Substitutions in a minibinder against a Phenylobacterium protein

The starting design is an 89-residue helical minibinder modelled against a type I secretion C-terminal target domain-containing protein from Phenylobacterium sp. The target sequence may represent a single domain of that protein.

Target: MLTSNRYADTLTGGVGADTLNAGQGPDKLTGGAGADAFVFKAMPWNAGHIRDFAVGVDTLDLRPLFAAIGYRGRDPIAEGYLKLQSDGHGGTVVLIDRDGFGAADLWATTITTLDGVTPSSLRPSDWLFN

Starting design: DNFYYSDDMSWEERWDLENRMADELVRIFKKPKKSKKDKKSVKKIEKIVDRMEKKLKKAEDDEDGEQPPPQMKKNLKNMKKVIKKIKAQ

Modelled complex:
């Protein structure tokens, strides 16, 4: 298990299944080989990057973050709580909107960017939310 | 209400507080009818938002000091929009 702090850090998991805990600062996370979990416990104040996210193998573990904002739904994309947008460079910006498509018109907060992974390549199995 | 603000809090503590206040505003906004407790909470959050904006502006002017979280300014601006919408209900 690797954990980042509030400063910009580089975390590398290596081989095997790893758990990388994202911090508040603009971290650079590399899971390495194996099925890795990238855990987000809160909204980071300055989002970083996951450099090698492997679609269908690695996961974004959003369960602690969704618990904190009170999300208990069944489809965070369809409900507007999770947004995946192109970064313009072949990657995906991952955003969490605490009110989904709610009438409060609150903003989405960027939690990380998945380098080299297009939004259309991601599948529901790539994130954990309940 | 669990919102405490002090001018000597760390930026990390302020960021955590801001997110908790944002969650509370969403909860209140979604209610069809606002209680006295809800209205009191909104007033308290509004005062804290104003104090945080002032502190953020001072930090932006102090090039040698620790800089505020980059997403904080946008979040505070959006919280003010939601407060305005709640008051219009």

All structures and binding effects here come from computation, not from measurement.

The binder lays helices 1 and 3 across a surface made mostly of loops. At one end, binder Trp11, Glu12, Trp15 and Pro69 gather around target Trp45. In the middle, binder Asn19, Ala22, Asp23 and Val26 line up along target Arg98, while Ala22 and the helix 3 residues Asn75, Asn78 and Met79 meet target Trp107. At the other end, binder Phe29, Val82 and Lys85 reach the target loop from Ala103 to Leu106. Each variant is built on the current lead, meaning the best design so far.

Variant 1 is V26F+N78D. Binder Val26, in helix 1, rests against target Arg98, Asp99 and Leu106, and binder Asn78, in helix 3, against target Trp107. Predicted binding under V26F+N78D is impaired. The variant cannot be placed reliably on the target, so its contacts are unknown. Phenylalanine may be too bulky here, or a carboxylate may be unwelcome beside the indole ring.

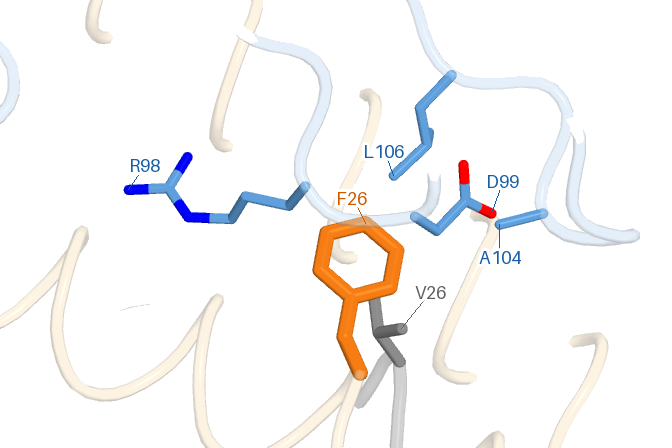
V26F, with the old side chain in gray, the new one in orange, and target Arg98, Asp99, Ala104 and Leu106 in blue. The close-ups each come from a single predicted structure, whose polar contacts are dashed; the text counts only contacts that most of the models share.

Variant 2 is F29M+K85I. Binder Phe29, in helix 1, touches target Ala103, and binder Lys85, in helix 3, forms a salt bridge with target Asp105. Carrying F29M+K85I, the binder is predicted to bind about as well as the current lead, which stays in place. Met29 keeps the alanine contact, while Ile85 makes no lasting contact. The salt bridge appears dispensable, perhaps because water competes for both charges.

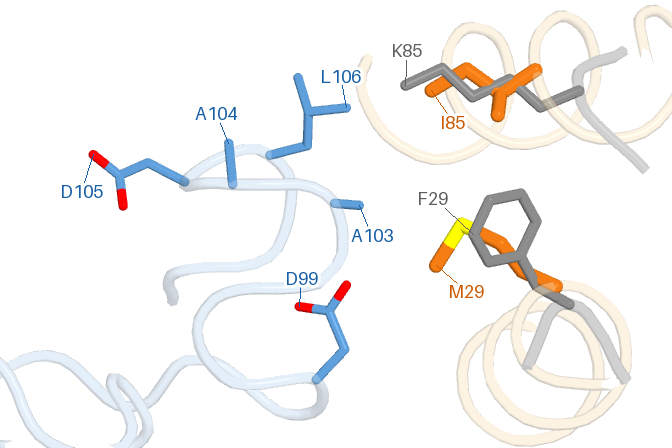
F29M and K85I with target Asp99, Ala103, Ala104, Asp105 and Leu106.

Variant 3 is D23N+N78K. Binder Asp23, in helix 1, touches target Ile69 and pairs its charge with target Arg98. Binder Asn78 lies against target Trp107. The computed effect on binding, judged against the current lead, is an improvement. Asn23 keeps the isoleucine contact and hydrogen-bonds to both target Arg98 and the backbone of target Ala68. Lys78 spans target Leu106 and Trp107. An amide can donate a hydrogen bond where a carboxylate cannot, and lysine offers a longer chain for packing, so either may contribute. Both are carried forward.

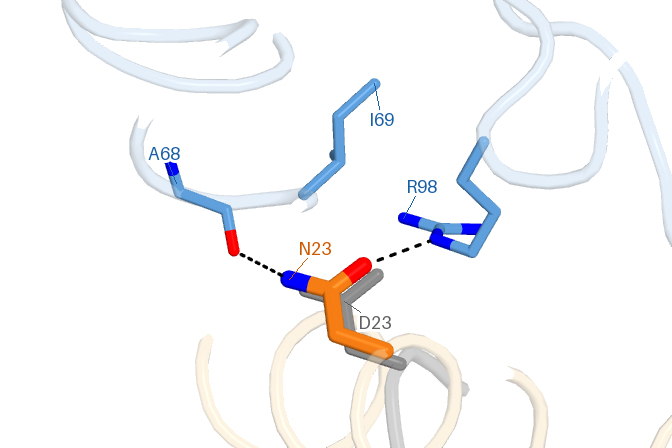
D23N with target Ala68, Ile69 and Arg98.

Variant 4 is F29Y+P69R. Binder Phe29 now covers target Ala103 and Ala104, and Pro69, in the binder loop before helix 3, sits against target Trp45. According to the structural model, F29Y+P69R decreases binding. Tyr29 keeps both contacts and adds a hydrogen bond to the target Ala103 backbone. Arg69 finds no stable partner, however, and binder Trp11 and Gln71 also lose their contacts with target Trp45. Loosening around that tryptophan is the likelier cause.

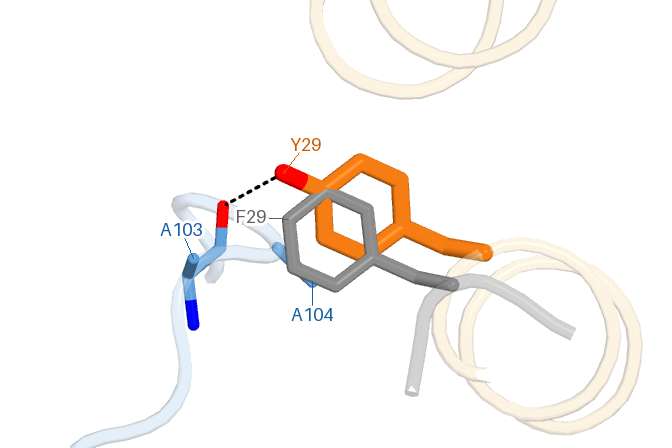
F29Y with target Ala103 and Ala104.

Variant 5 is N19Q+K78N. Binder Asn19, in helix 1, touches target Met43 and hydrogen-bonds to target Arg98, while binder Lys78 lies across target Leu106 and Trp107. The variant's predicted binding falls far below that of the current lead. Gln19 keeps the same partners, but the restored Asn78 reaches only the tryptophan, and binder Val26, Asn75 and Val82 each lose a contact with the same target loop. Thinner packing may be responsible, though the longer glutamine could also shift helix 1.

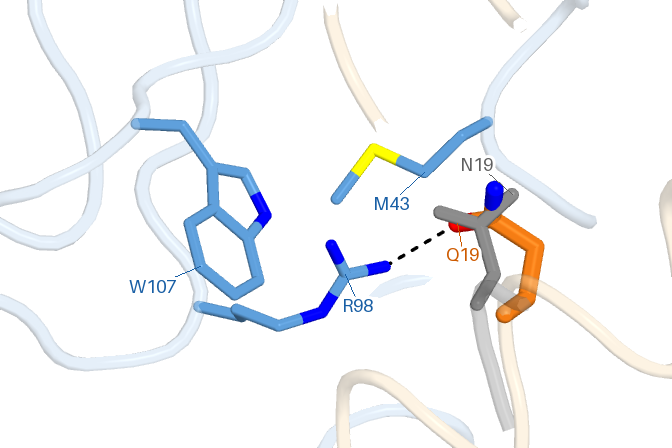
N19Q with target Met43, Arg98 and Trp107.

Variant 6 is E12P+K85M. Binder Glu12, in helix 1, leans on target Trp45, and binder Lys85 now hydrogen-bonds to the target Ala103 backbone. Binding under E12P+K85M is predicted to be impaired. Pro12 only grazes target Gln24, binder Trp11 loses target Trp45, and Met85 touches the alanine without a hydrogen bond. Proline lacks a backbone amide hydrogen and may distort this part of the helix.

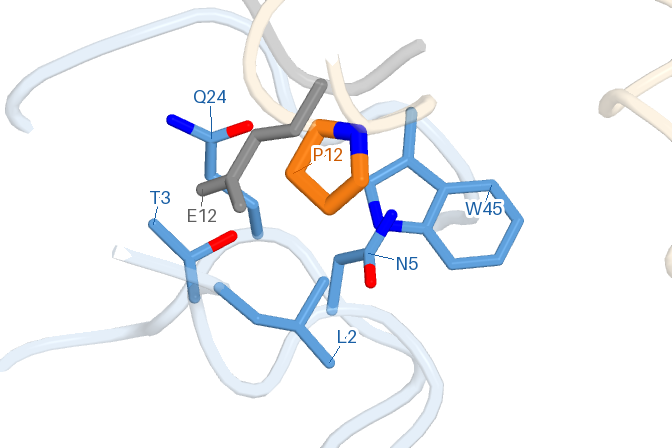
E12P with nearby target residues, including Gln24 and Trp45.

Variant 7 is A22S+F29E. Binder Ala22, in helix 1, fits against target Arg98 and Trp107, and binder Phe29 against target Ala103 and Ala104. With this pair, the binder is expected to bind worse than the current lead. Ser22 retains both neighbours, but Glu29 holds neither alanine. Both substitutions put polar groups where nonpolar side chains were packed, which probably costs more in lost hydration than it returns.

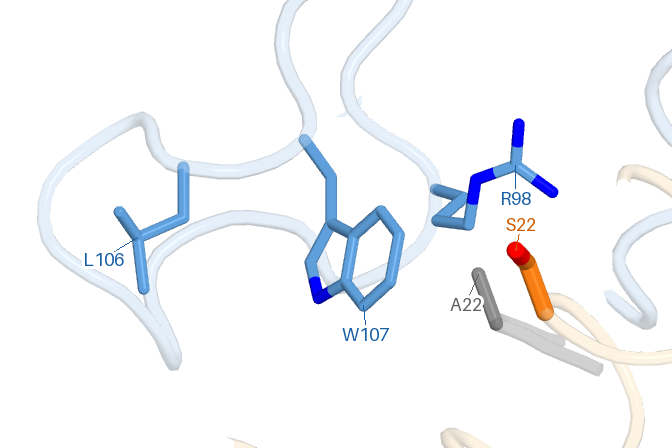
A22S with target Arg98, Leu106 and Trp107.

Variant 8 is E18I+Q67I. Binder Glu18, in helix 1, just brushes target Trp107, and binder loop residue Gln67 has a similarly faint contact with target Trp45. The modelled effect on binding, relative to the current lead, is a reduction. Neither isoleucine settles against the target. The loss of such marginal contacts does little to explain the result.

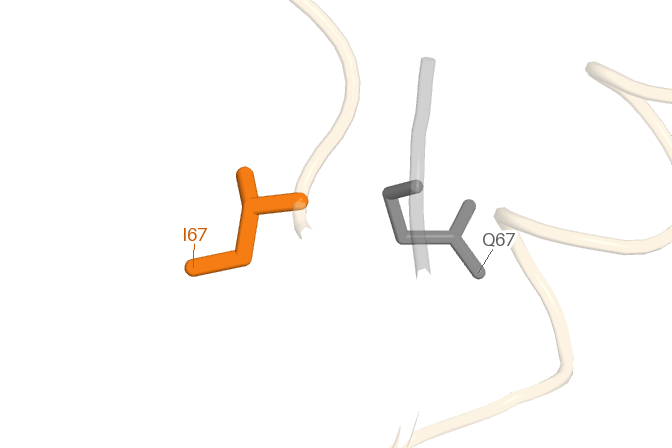
Q67I, with no target residue near enough to be drawn.

Variant 9 is E12W+N19M. Binder Glu12 touches target Trp45, and binder Asn19 links target Met43 and Arg98. In the structural model, E12W+N19M decreases binding. Trp12 lies against target Arg6 instead of the tryptophan, while Met19 keeps target Met43 but gives up the hydrogen bond to target Arg98. The added hydrophobic bulk apparently does not make up for the interactions it replaces.

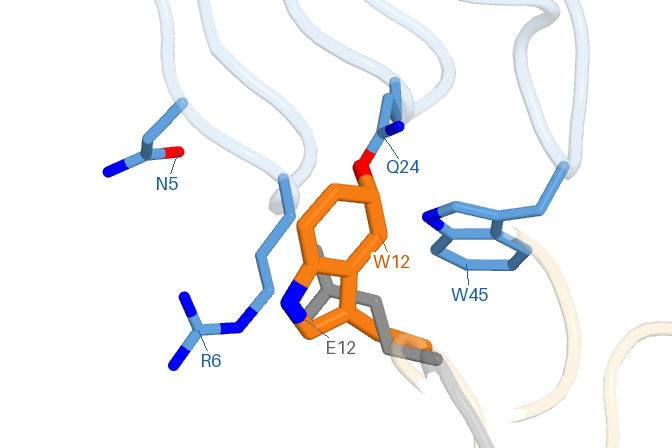
E12W with target Asn5, Arg6, Gln24 and Trp45.

Variant 10 is M79E+K85Y. In helix 3, binder Met79 rests on target Trp107, and binder Lys85 bonds to the target Ala103 backbone. In predicted binding, the variant underperforms the current lead by a wide margin. Glu79 stays against the tryptophan, and Tyr85 has no consistent partner. Since variant 2 tolerates losing Lys85, suspicion falls mainly on the charge placed against the indole, although the pair does not separate the two effects.

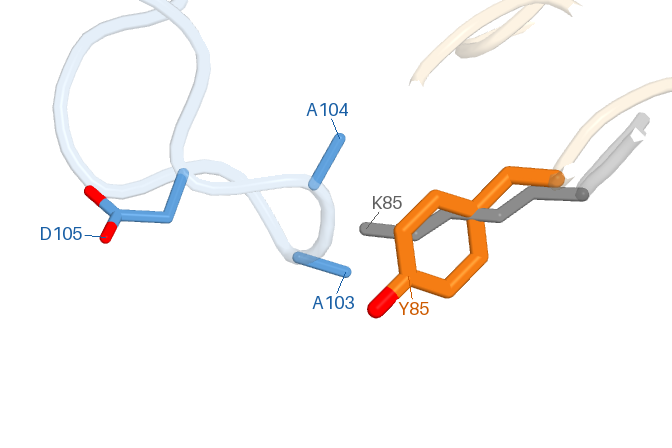
K85Y with target Ala103, Ala104 and Asp105.

Variant 11 is E18M+E66A. Binder Glu18 only skims target Trp107, and binder loop residue Glu66 has no regular contact with the target. Predicted binding under E18M+E66A is improved. Met18 now packs against the tryptophan, Ala66 stays out of contact, and binder Asp16 gains a hydrogen bond to target Gln24. Flexible, unbranched methionine plausibly reaches a surface that isoleucine misses in variant 8, though removing two negative charges may also matter. Both substitutions join the current lead.

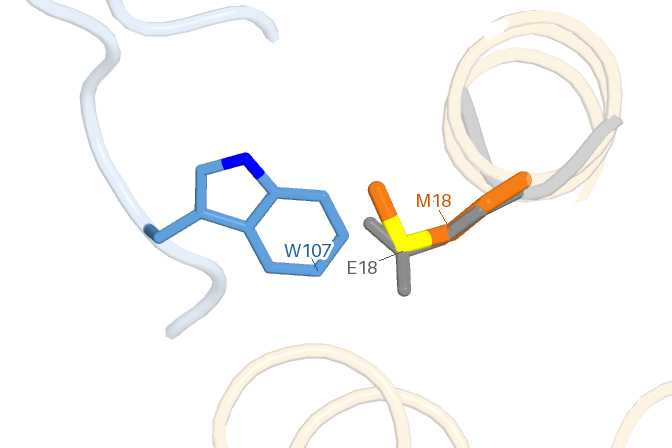
E18M with target Trp107.

Variant 12 is E12R+P69S. Binder Glu12 now touches target Arg6 and Trp45, and binder Pro69 shares that tryptophan. Carrying E12R+P69S, the binder is predicted to bind far worse than the current lead. Both new residues still meet target Trp45, but Arg12 exchanges target Arg6 for Gln24, and binder Met18 loses target Trp107. Repulsion between the arginines, or a looser loop without proline, could unsettle the fit.

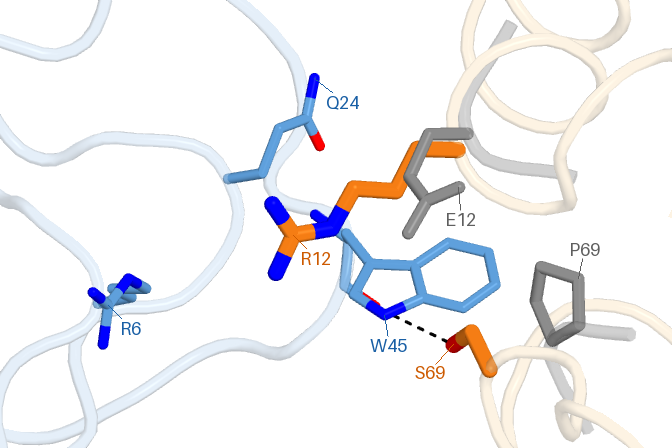
E12R and P69S with target Arg6, Gln24 and Trp45.

Variant 13 is Y4S+P69R. Both positions are in binder loops, where Tyr4 has no lasting target contact and Pro69 lies on target Trp45. The computed effect on binding is a large reduction. Neither new residue engages the target. Binder Pro68 picks up the tryptophan contact, but binder Trp11 loses it, binder Met18 leaves target Trp107, and a salt bridge from binder Lys30 to target Asp99 disappears. The resemblance to variant 4 implicates P69R, though Tyr4 might support the binder's own fold.

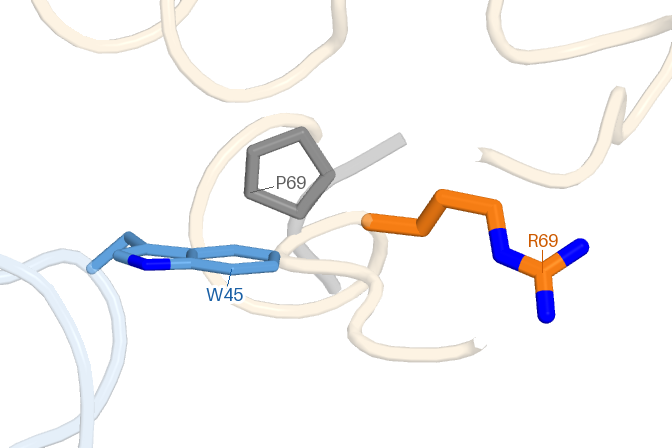
P69R with target Trp45.

Variant 14 is E12D+N75L. Binder Glu12 contacts target Arg6 and Trp45, and binder Asn75, in helix 3, contacts target Trp107. According to the model, E12D+N75L greatly decreases binding. Asp12 keeps both partners, whereas Leu75 comes away from the target. Some contacts form elsewhere, but binder Met18 loses target Trp107 and binder Phe29 loses target Ala103 and Ala104. This suggests a shift in how the helices sit, which either substitution could cause.

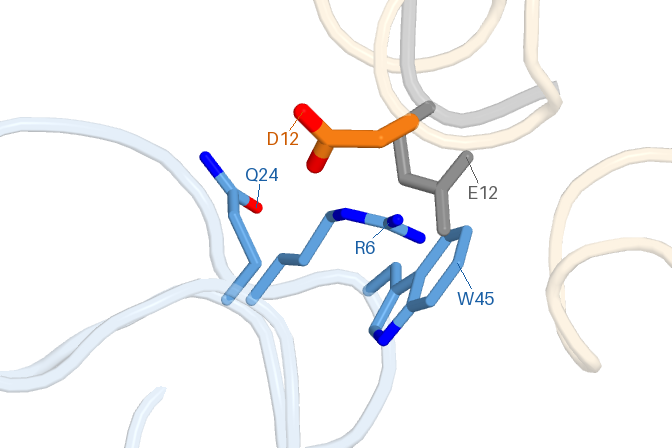
E12D with target Arg6, Gln24 and Trp45.

Variant 15 is N19L+A22R. Binder Asn19 touches target Met43 and bonds to target Arg98, and binder Ala22 is tucked against target Arg98 and Trp107. The variant's modelled binding falls well short of the current lead's, a large loss, and no dependable bound arrangement emerges. Leucine cannot supply the side-chain hydrogen bond, and arginine would presumably crowd the alanine's space while bringing a like charge beside target Arg98.

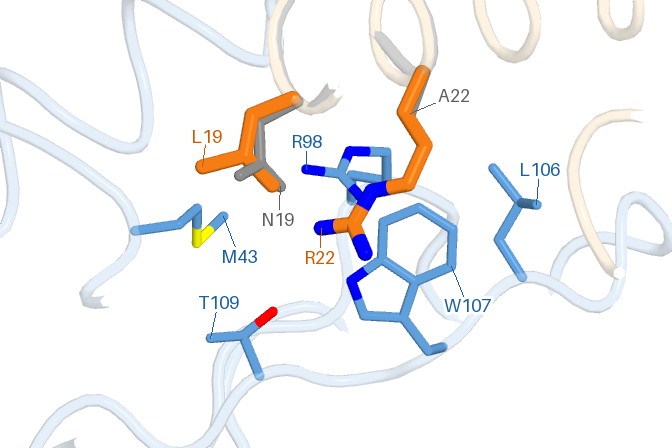
N19L and A22R, with the variant overlaid on the earlier design's pose, beside target Met43, Arg98, Leu106, Trp107 and Thr109.

Variant 16 is R14M+S41R. Neither binder Arg14, in helix 1, nor binder Ser41, in helix 2, makes sustained contact with the target. Binding under R14M+S41R is predicted to improve. The new side chains also stay off the target, so contacts do not explain the gain. An indirect effect on the binder's fold or charge distribution is possible. Both substitutions are carried forward.

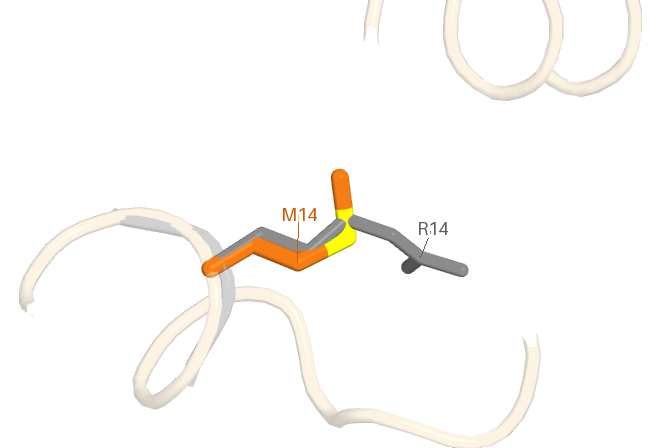
R14M, with no target residue close enough to appear.

Variant 17 is F29Y+Q71R. Binder Phe29 covers target Ala103 and Ala104, and binder Gln71, in helix 3, now only grazes target Trp45. With F29Y+Q71R, the binder is expected to bind much like the current lead, which is retained. Tyr29 keeps both alanines, and Arg71 has no stable partner. Tyrosine thus seems tolerated, which strengthens the case against P69R in variant 4.

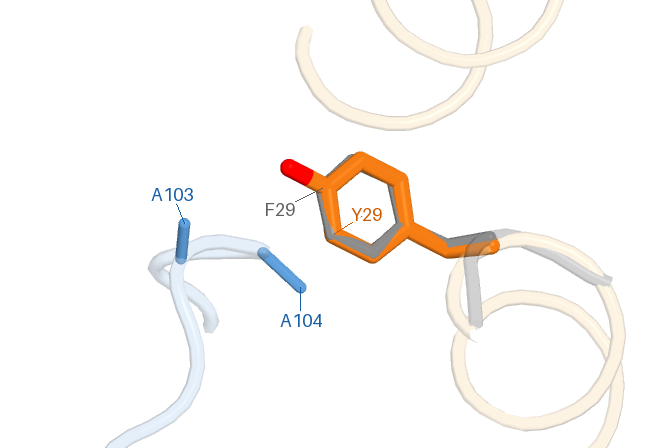
F29Y beside target Ala103 and Ala104.

Variant 18 is E12L+A22V. Binder Glu12 now forms a salt bridge with target Arg6 while touching target Trp45, and binder Ala22 adjoins target Arg98 and Trp107. The predicted effect on binding, judged against the current lead, is a large reduction. Leu12 touches target Arg6 and Gln24, with neither the salt bridge nor the tryptophan contact. Val22 keeps its neighbours, but binder Met18 and Asn75 lose target Trp107. The missing charge pair and crowding by the branched valine are both plausible causes.

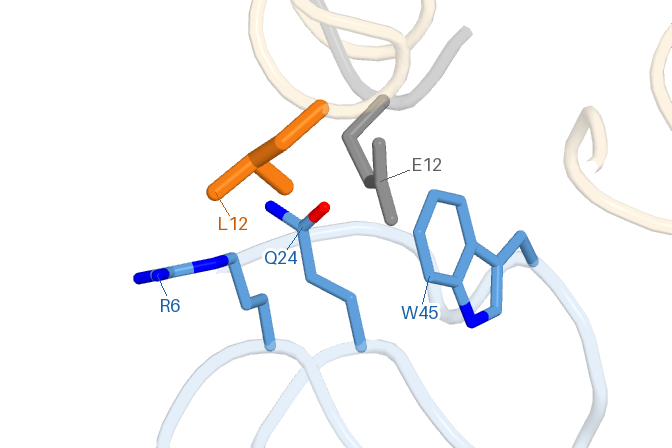
E12L with target Arg6, Gln24 and Trp45.

Variant 19 is M18L+V26A. Binder Met18 lies on target Trp107, and binder Val26 on target Arg98 and Asp99. According to the structural model, M18L+V26A decreases binding. Leu18 still meets the tryptophan, but Ala26 reaches only the arginine, and binder Lys78 loses target Leu106. Alanine probably underfills its site, and leucine may fit less closely than methionine.

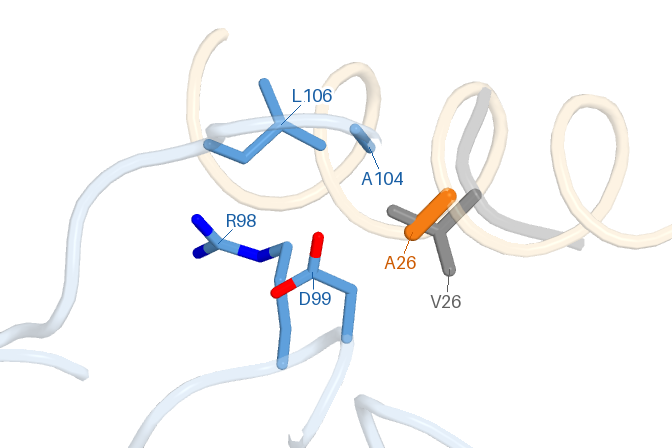
V26A with target Arg98, Asp99, Ala104 and Leu106.

The best design overall is variant 16, which carries R14M+E18M+D23N+S41R+E66A+N78K. It is predicted to bind far better than the starting design, and its interface is modelled with confidence.

Final design: DNFYYSDDMSWEEMWDLMNRMANELVRIFKKPKKSKKDKKRVKKIEKIVDRMEKKLKKAEDDEDGAQPPPQMKKNLKKMKKVIKKIKAQ

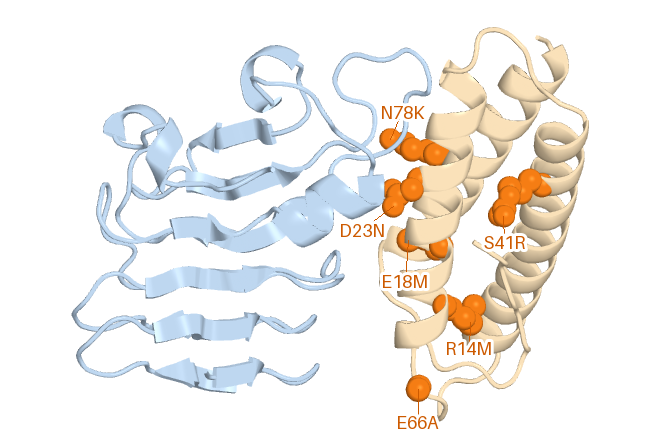
The whole final complex, with the target in pale blue, the binder in pale orange and the side chains that differ from the start as orange spheres.

The predictions favor a binder that packs around target Trp45 and Trp107 and offers hydrogen bonds to target Arg98. Because the substitutions come in pairs, preferences at single positions remain inferences. Around target Trp45, the favored binder residues are Trp11, Trp15, a loop proline at 69 and a glutamate at 12 that can also pair with target Arg6. Along target Arg98, they are short neutral amides at 19 and 23, a small alanine at 22 and a medium-sized valine at 26. Around target Trp107, they are flexible methionines at 18 and 79, asparagine at 75 and a lysine at 78 long enough to reach target Leu106 too.

Binder position 29 appears to accept several large uncharged side chains, and positions 71 and 85 show some latitude. Met14, Arg41 and Ala66 accompany predicted gains without an evident interface role. The predictions favor avoiding replacements of binder Glu12, Asn19 or Pro69, anything larger than alanine at 22, a marked size change at 26, and acidic side chains at 29, 78 or 79.